The target is the ribosomal protein S18 acetylase RimI from Actinoplanes.

Target sequence: MYDLCSQVAADGPYRSRVIELLDGSDPELLATVTDLVNLVYRESERGLWQDGATRTSLAEVTTLARAGELAADLRDGRLAGVVRVQRMPDRVGEFGMLAADPARRGEGIGGGLIRWAEEHCRGRGDRTMRLELLVPRGWRLESKELLHAWYSRLGYRIERIGHLEEQYPQLAPLLAGPAEYRVYTRTL

Starting binder sequence: MIEFFTEEEIAAMTDYELARSAKIMRDALFSPRSGLSEAERARTKKQLAQINAWLIRNGGDGGMTLFA

Predicted structure:
Amino acid sequence: MYDLCSQVAADGPYRSRVIELLDGSDPELLATVTDLVNLVYRESERGLWQDGATRTSLAEVTTLARAGELAADLRDGRLAGVVRVQRMPDRVGEFGMLAADPARRGEGIGGGLIRWAEEHCRGRGDRTMRLELLVPRGWRLESKELLHAWYSRLGYRIERIGHLEEQYPQLAPLLAGPAEYRVYTRTL
Amino acid sequence: MIEFFTEEEIAAMTDYELARSAKIMRDALFSPRSGLSEAERARTKKQLAQINAWLIRNGGDGGMTLFA
């Protein structure tokens, strides 16, 4: 149940949007990124993980920012969204940790972050963009169905499916039940 | 090409380096395009297990940030 009208950009004064890599030098911003990611993923992955599991930590976010792998949408100095982008072998870029402020639905933050990530990877010579989507096995999680439909509309196709317990055994004790991960790709 | 590490090198790697290496090895094992020989596949499986054990020992979630 989503409001299709909220996906249409309102006509109005053009506002500067800055999506830029974080350098890891602003601890308050990194804490805000950590909180946003944990908020968004806790809701979208409700029922997938044991109680008490978190999606990320301040230490991890700081490490990723210092590695040049986090980009943020900042509006008037406030975090609107974040995406992780990393470089994989064979001219493959990958994005993940995508989170947009839920109070700002309909502003195109997530789509803008994905587009930024694709342009960033294309500019450094990547030929393929990749993502991994975690999906429960044996029950329906609507957030994941919506993400599948959205990624498909953006031109992503499933390349392979794996069982999380086999391929990420360090995560298996944290799961509340069986899960699969899907590798999606798009040509850049 | 898979980069293999000594036990001493793995012990010195950060969680970021461990998680990245694990991801590359996992992709090579589970992608038909990797071109690994039987010997390389066996070596990669063994080292992926070593790296995952270090991630668990370090208390990290080992790459939950990789999922979209």
């Amino acid at each position: 149940m989503y409001d299709l009208c909220s996906q249409v950009a309102a006509d109005g004064p053009y506002r500067s949007r800055v999506i830029e890599l974080l350098d890891g030098s602003d601890p308050e911003l990194l804490a805000t990124v950590t909180d946003l990611v944990n908020l968004v993923y806790r809701e979208s992955e409700r029922g997938l993980w044991q109680d008490g599991a978190t999606r990320t930590s301040l230490a991890e976010v700081t490490t990723l920012a210092r590695a040049g792998e986090l980009a943020a949408d900042l509006r008037d100095g406030r975090l609107a969204g974040v995406v992780r982008v990393q470089r994989m072998p064979d001219r493959v870029g990958e994005f993940g940790m995508l989170a947009a402020d839920p109070a700002r639905r309909g502003e195109g933050i997530g789509g803008g972050l994905i587009r930024w990530a694709e342009e960033h990877c294309r500019g450094r010579g990547d030929r393929t963009m990749r993502l991994e989507l975690l999906v429960p096995r044996g029950w329906r999680l609507e957030s994941k169905e919506l993400l599948h439909a959205w990624y498909s509309r953006l031109g992503y196709r499933i390349e392979r499916i794996g069982h999380l317990e086999e391929q990420y055994p360090q995560l298996a004790p944290l799961l509340a039940g069986p899960a699969e991960y899907r590798v999606y790709t798009r040509t850049l | 090409m898979i980069e293999f590490f000594t036990e001493e090198e793995i012990a010195a790697m950060t969680d970021y380096e461990l998680a990245r290496s694990a991801k590359i090895m996992r992709d090579a094992l589970f992608s038909p395009r990797s071109g690994l020989s039987e010997a390389e596949r066996a070596r990669t499986k063994k080292q992926l297990a070593q790296i995952n054990a270090w991630l668990i020992r370090n208390g990290g979630d080992g790459g939950m940030t990789l999922f979209a």

All structures and binding changes here were predicted by a computational model, not measured.

## Step 1: Y16K and F30M

Carrying Y16K and F30M, the modelled complex appeared far less stable than the start. In the binder's second helix, Y16 had rested against target T63, L64 and A67 and hydrogen-bonded to E69, while F30 had touched target Q167. The variant could not be placed reliably, so lost aromatic packing is only a possible cause.

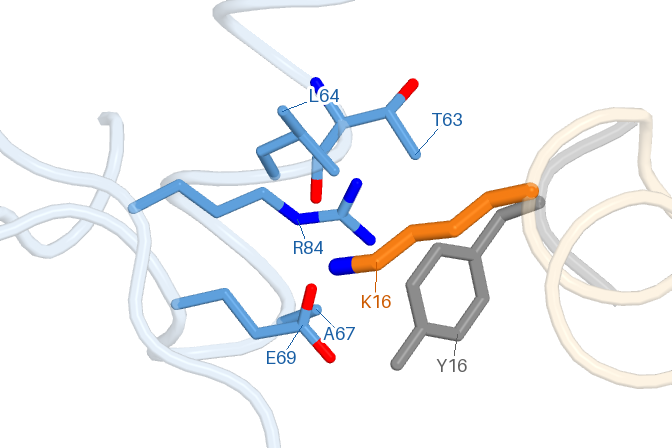
Y16K overlaid on the earlier pose near target T63, L64 and E69, with the old side chain gray, the new one orange and target residues blue. Throughout, dashed lines are the polar contacts of just the one model drawn; the text follows the consensus of the predictions, so the two can differ.

## Step 2: I24L and M64L

With I24L and M64L, predicted binding was on par with the start, which remained the best design so far. Either side chain at helix position 24 met target P89. Loop residue 64 lost its contacts with target W49, R55, L171 and L174, suggesting that these were dispensable here.

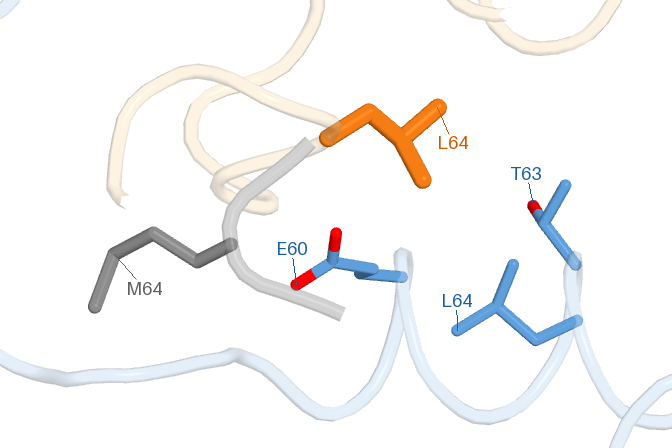
M64L, with the old binder overlaid on the new pose, near target E60, T63 and L64.

## Step 3: Y16R and D61T

Under Y16R and D61T, interaction was predicted to be favoured, and both were kept. R16 preserved most of the tyrosine's packing and formed a salt bridge with target E69. In the binder's loop, D61 had only grazed target E60 and L174, whereas T61 settled against L174. Either the new charge pair or the removal of an acid near target E60 could have helped.

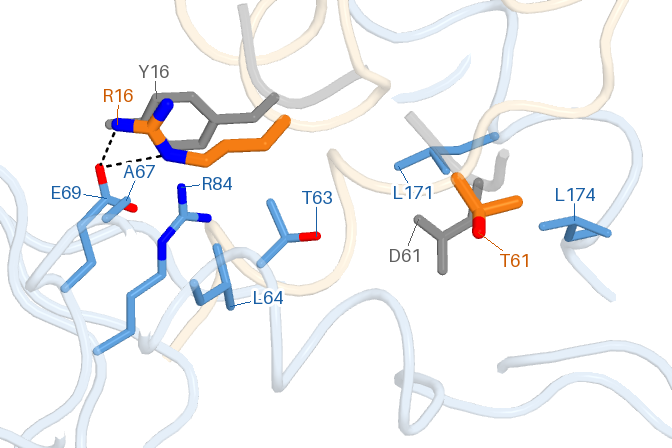
Y16R and D61T with target T63, L64, E69 and L174.

## Step 4: M1K and R16Y

The prediction for M1K and R16Y was reduced binding relative to the best design so far. Binder residue 1 made no lasting contact in either form. Y16 replaced the salt bridge with hydrogen bonds to target E69 and R84, and binder L66 lost its packing against target Y168. Neither mutation could be blamed alone.

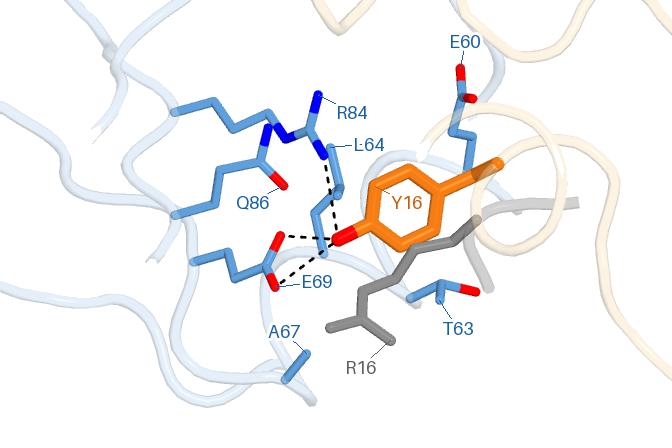
R16Y among target L64, E69 and R84.

## Step 5: K23T, R26M, L66A and A68G

Carrying K23T, R26M, L66A and A68G, the modelled complex appeared far less stable than the step 3 design. K23 had formed salt bridges with target E94 and E132, and R26 had hydrogen-bonded to the backbone of target Q167. In the binder's tail, L66 had contacted target Y168, and A68 target F95 and L131. No reliable pose emerged to show which loss mattered most.

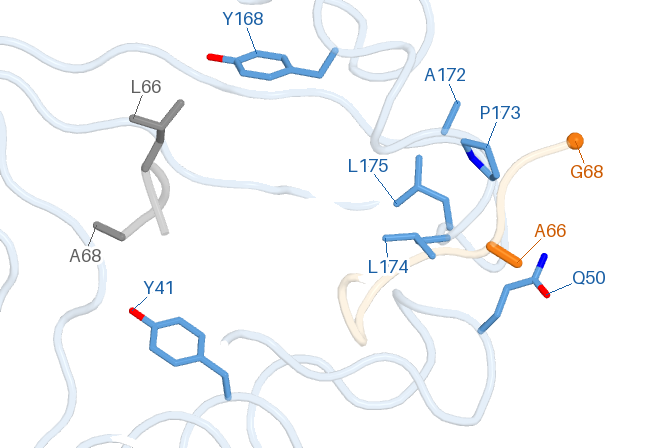
A68G and L66A overlaid on the earlier pose, with target Y41, Y168 and L174.

## Step 6: T61H and L66D

With T61H and L66D, the binder was predicted to be tighter and became the best design so far. H61 lay along target T54, R55 and T56, hydrogen-bonding to the T54 backbone. D66 exchanged leucine's packing for a salt bridge with target R84 and hydrogen bonds to Q86 and Y168. These polar neighbours plausibly suited a short polar side chain, although the two mutations were not separated.

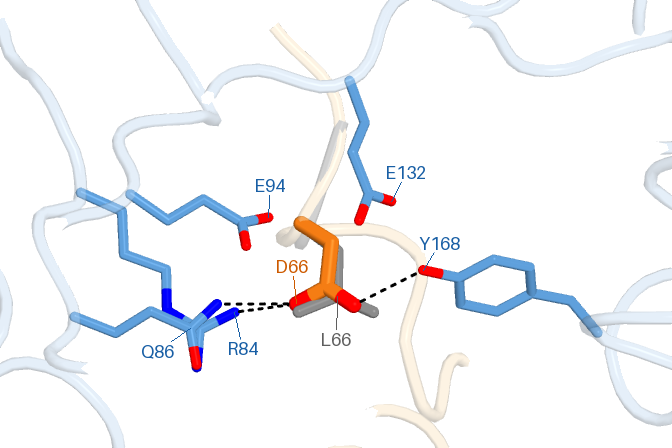
L66D among target R84, Q86 and Y168.

## Step 7: G60S and D66N

Under G60S and D66N, predicted interaction was essentially unaffected, so the step 6 design stood. Loop residue S60 only brushed target Q170. N66 hydrogen-bonded to target R84, Q86 and Y168, giving up the salt bridge but also removing a negative charge near target E94 and E132. Those effects may have cancelled.

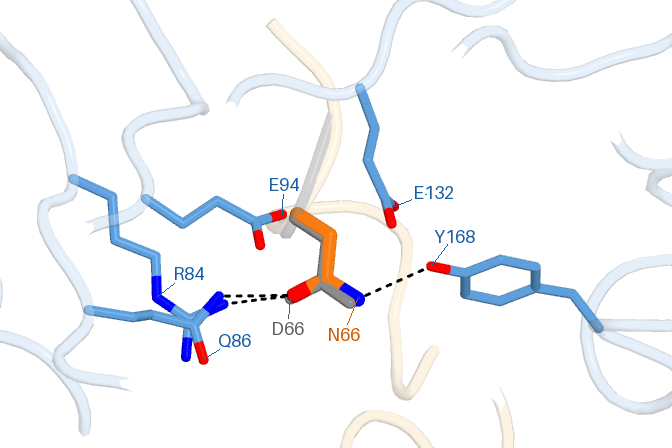
D66N with target R84, Q86, E94, E132 and Y168.

## Step 8: R26L and M64L

The prediction for R26L and M64L was sharply reduced binding. L26 still touched target Q167 but lost arginine's hydrogen bonds to it. Binder L64 kept target W49 and R55 but lost L171, and binder H61 left target T54. The tolerance of M64L in step 2 pointed toward R26L as the cause, though that was a different background.

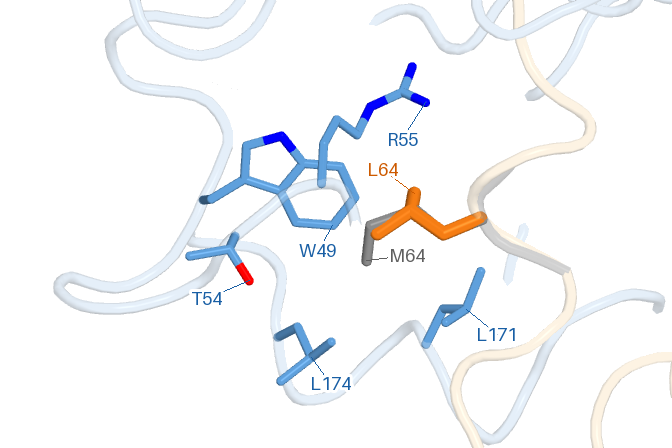
M64L near target W49, R55 and L171.

## Step 9: K23R, F30L, L55F and D66E

Carrying K23R, F30L, L55F and D66E, the modelled complex appeared less stable than the best design so far. R23 retained both salt bridges, L30 met target R160 and Q167, and F55, in the third helix, still touched target Q170. E66 lost the bonds to target R84 and Q86 while staying near the acidic E132. Its extra methylene may have spoiled the fit.

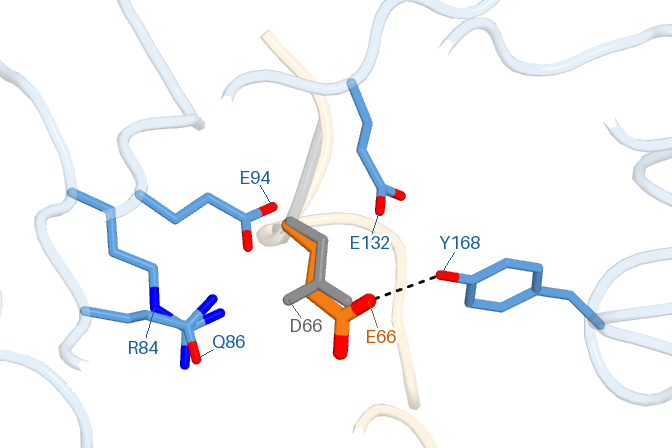
D66E with target R84, Q86, E132 and Y168.

## Step 10: R16Q, K23Y, H61N and F67K

With R16Q, K23Y, H61N and F67K, predicted binding was far looser, and no dependable pose was found. The mutations removed the binder's salt-bridging charges at 16 and 23 and the histidine beside target T54. They also put a charge where F67 had nestled among target L134, L164, Y168 and Y181, largely hydrophobic surroundings that probably suit lysine poorly.

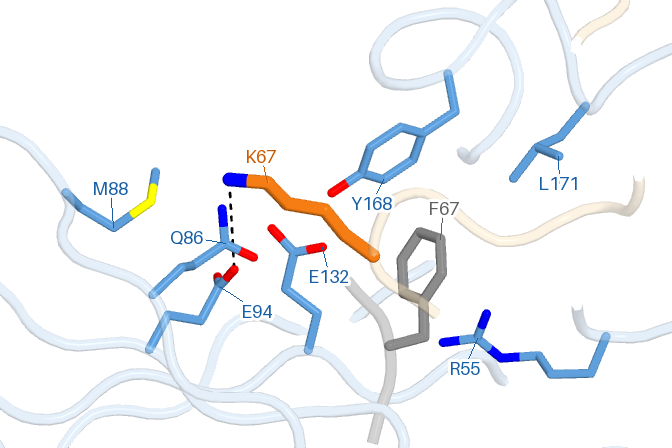
F67K with target E94, E132, Y168 and L171.

## Step 11: R16Y, W54Q, G60S and D66N

Under R16Y, W54Q, G60S and D66N, interaction was predicted to be favoured over the step 6 design, and all four were kept. Y16 resumed its starting contacts, S60 and N66 behaved as in step 7, and helix position 54 had no steady contact before or after. The contacts did not explain the gain: R16Y had been part of a losing pair, and G60S with D66N had been neutral. An indirect effect of W54Q was possible but unproven.

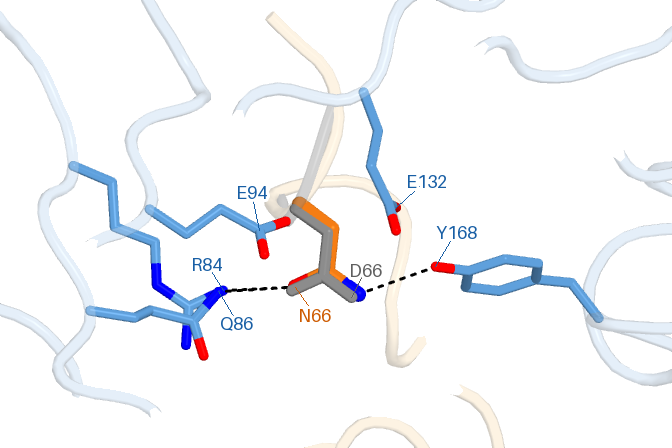
D66N beside target R84, Q86 and Y168.

## Step 12: D27Q and G63W

The prediction for D27Q and G63W was reduced binding relative to the step 11 design. In the second helix, Q27 gave up salt bridges with target R130 and R160. W63 gained packing against target E60, T63 and L64, but its loop neighbour G62 lost a backbone hydrogen bond to target Q170. The added packing apparently did not repay the polar losses.

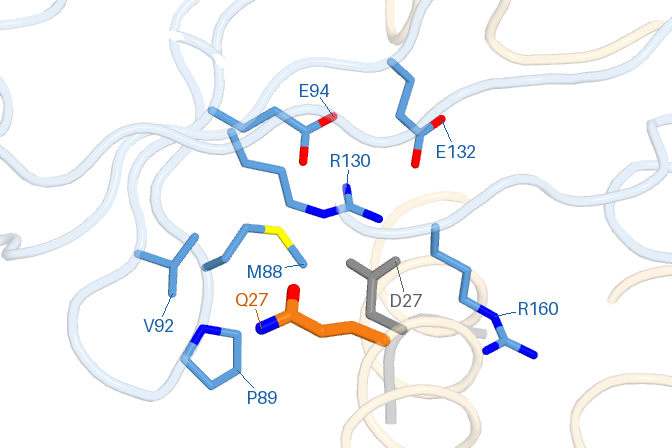
D27Q near target M88, R130 and R160.

## Step 13: Y16Q and N66Y

Carrying Y16Q and N66Y, the modelled complex appeared less stable than the best design so far. Q16 touched only target T63. Y66 leaned on target R84 and Q86 without asparagine's hydrogen bonds. Either change could have contributed.

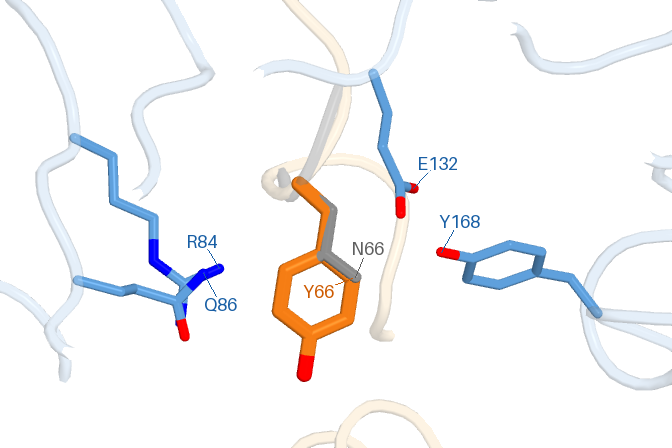
N66Y among target R84, Q86 and Y168.

## Step 14: N52M and A68W

With N52M and A68W, the binder was predicted to be far looser. Residue 52, in the third helix, shifted from target P169 to Q170. A68 had fitted against target F95 and L131, its backbone bonded to that of E132. W68 instead lay against target Y41 and L134 and bonded to the M97 backbone, suggesting that its bulk displaced the tail.

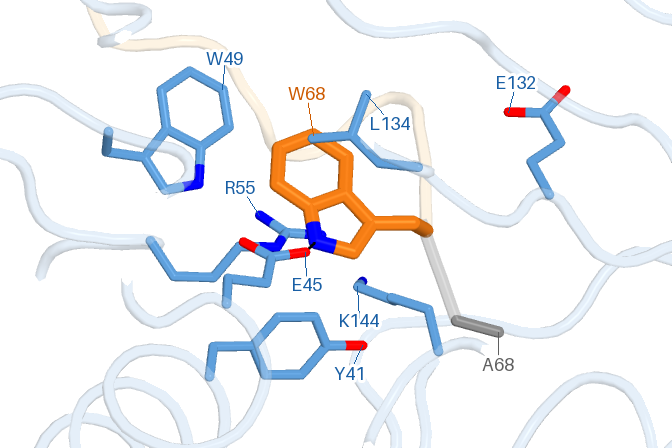
A68W with target Y41, R55, E132 and L134.

## Step 15: K23H and T65Y

Under K23H and T65Y, interaction was predicted to be strongly disfavoured. Histidine, being mostly neutral, would replace K23's salt bridges poorly. Tyrosine may have been too large where binder T65 had touched target L64 and M97 and hydrogen-bonded to R84. Without a trustworthy pose, both explanations remained tentative.

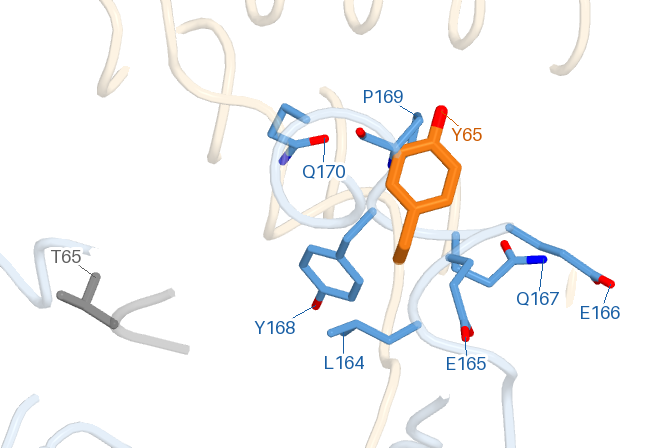
T65Y overlaid on the earlier pose, with target L164, Q167 and Y168.

## The best design and the target's preferences

The step 11 design was best overall, with far better predicted binding than the start, from which it differed by W54Q, G60S, D61H and L66N.

Final binder sequence: MIEFFTEEEIAAMTDYELARSAKIMRDALFSPRSGLSEAERARTKKQLAQINAQLIRNGSHGGMTNFA

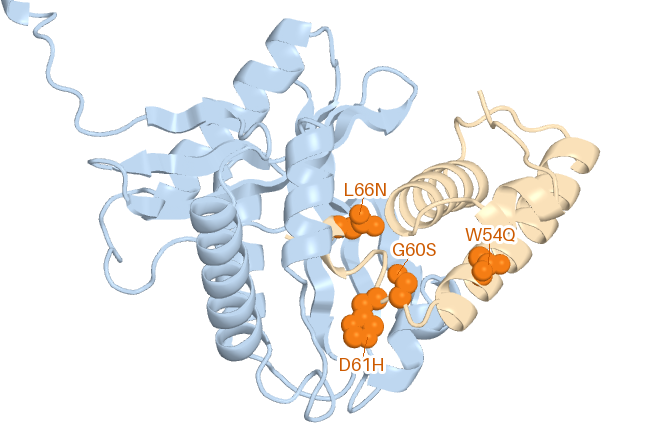
The final complex, with the target pale blue, the binder pale orange and side chains that differ from the start as orange spheres.

The predictions favour a binder that grips through its second helix and its tail. On the helix, they favour a positive residue at 23 for target E94 and E132, arginine at 26 for target Q167, and an acid at 27 for target R130 and R160. Position 16 suits tyrosine or arginine, both of which pack while reaching target E69. In the tail, they favour compact threonine at 65, a short hydrogen-bonding asparagine or aspartate at 66, hydrophobic phenylalanine at 67 and small alanine at 68.

They argue against stripping the helix of its charges, enlarging residues 65, 66 or 68, or charging residue 67. Because every step combined mutations, each of these preferences is an inference.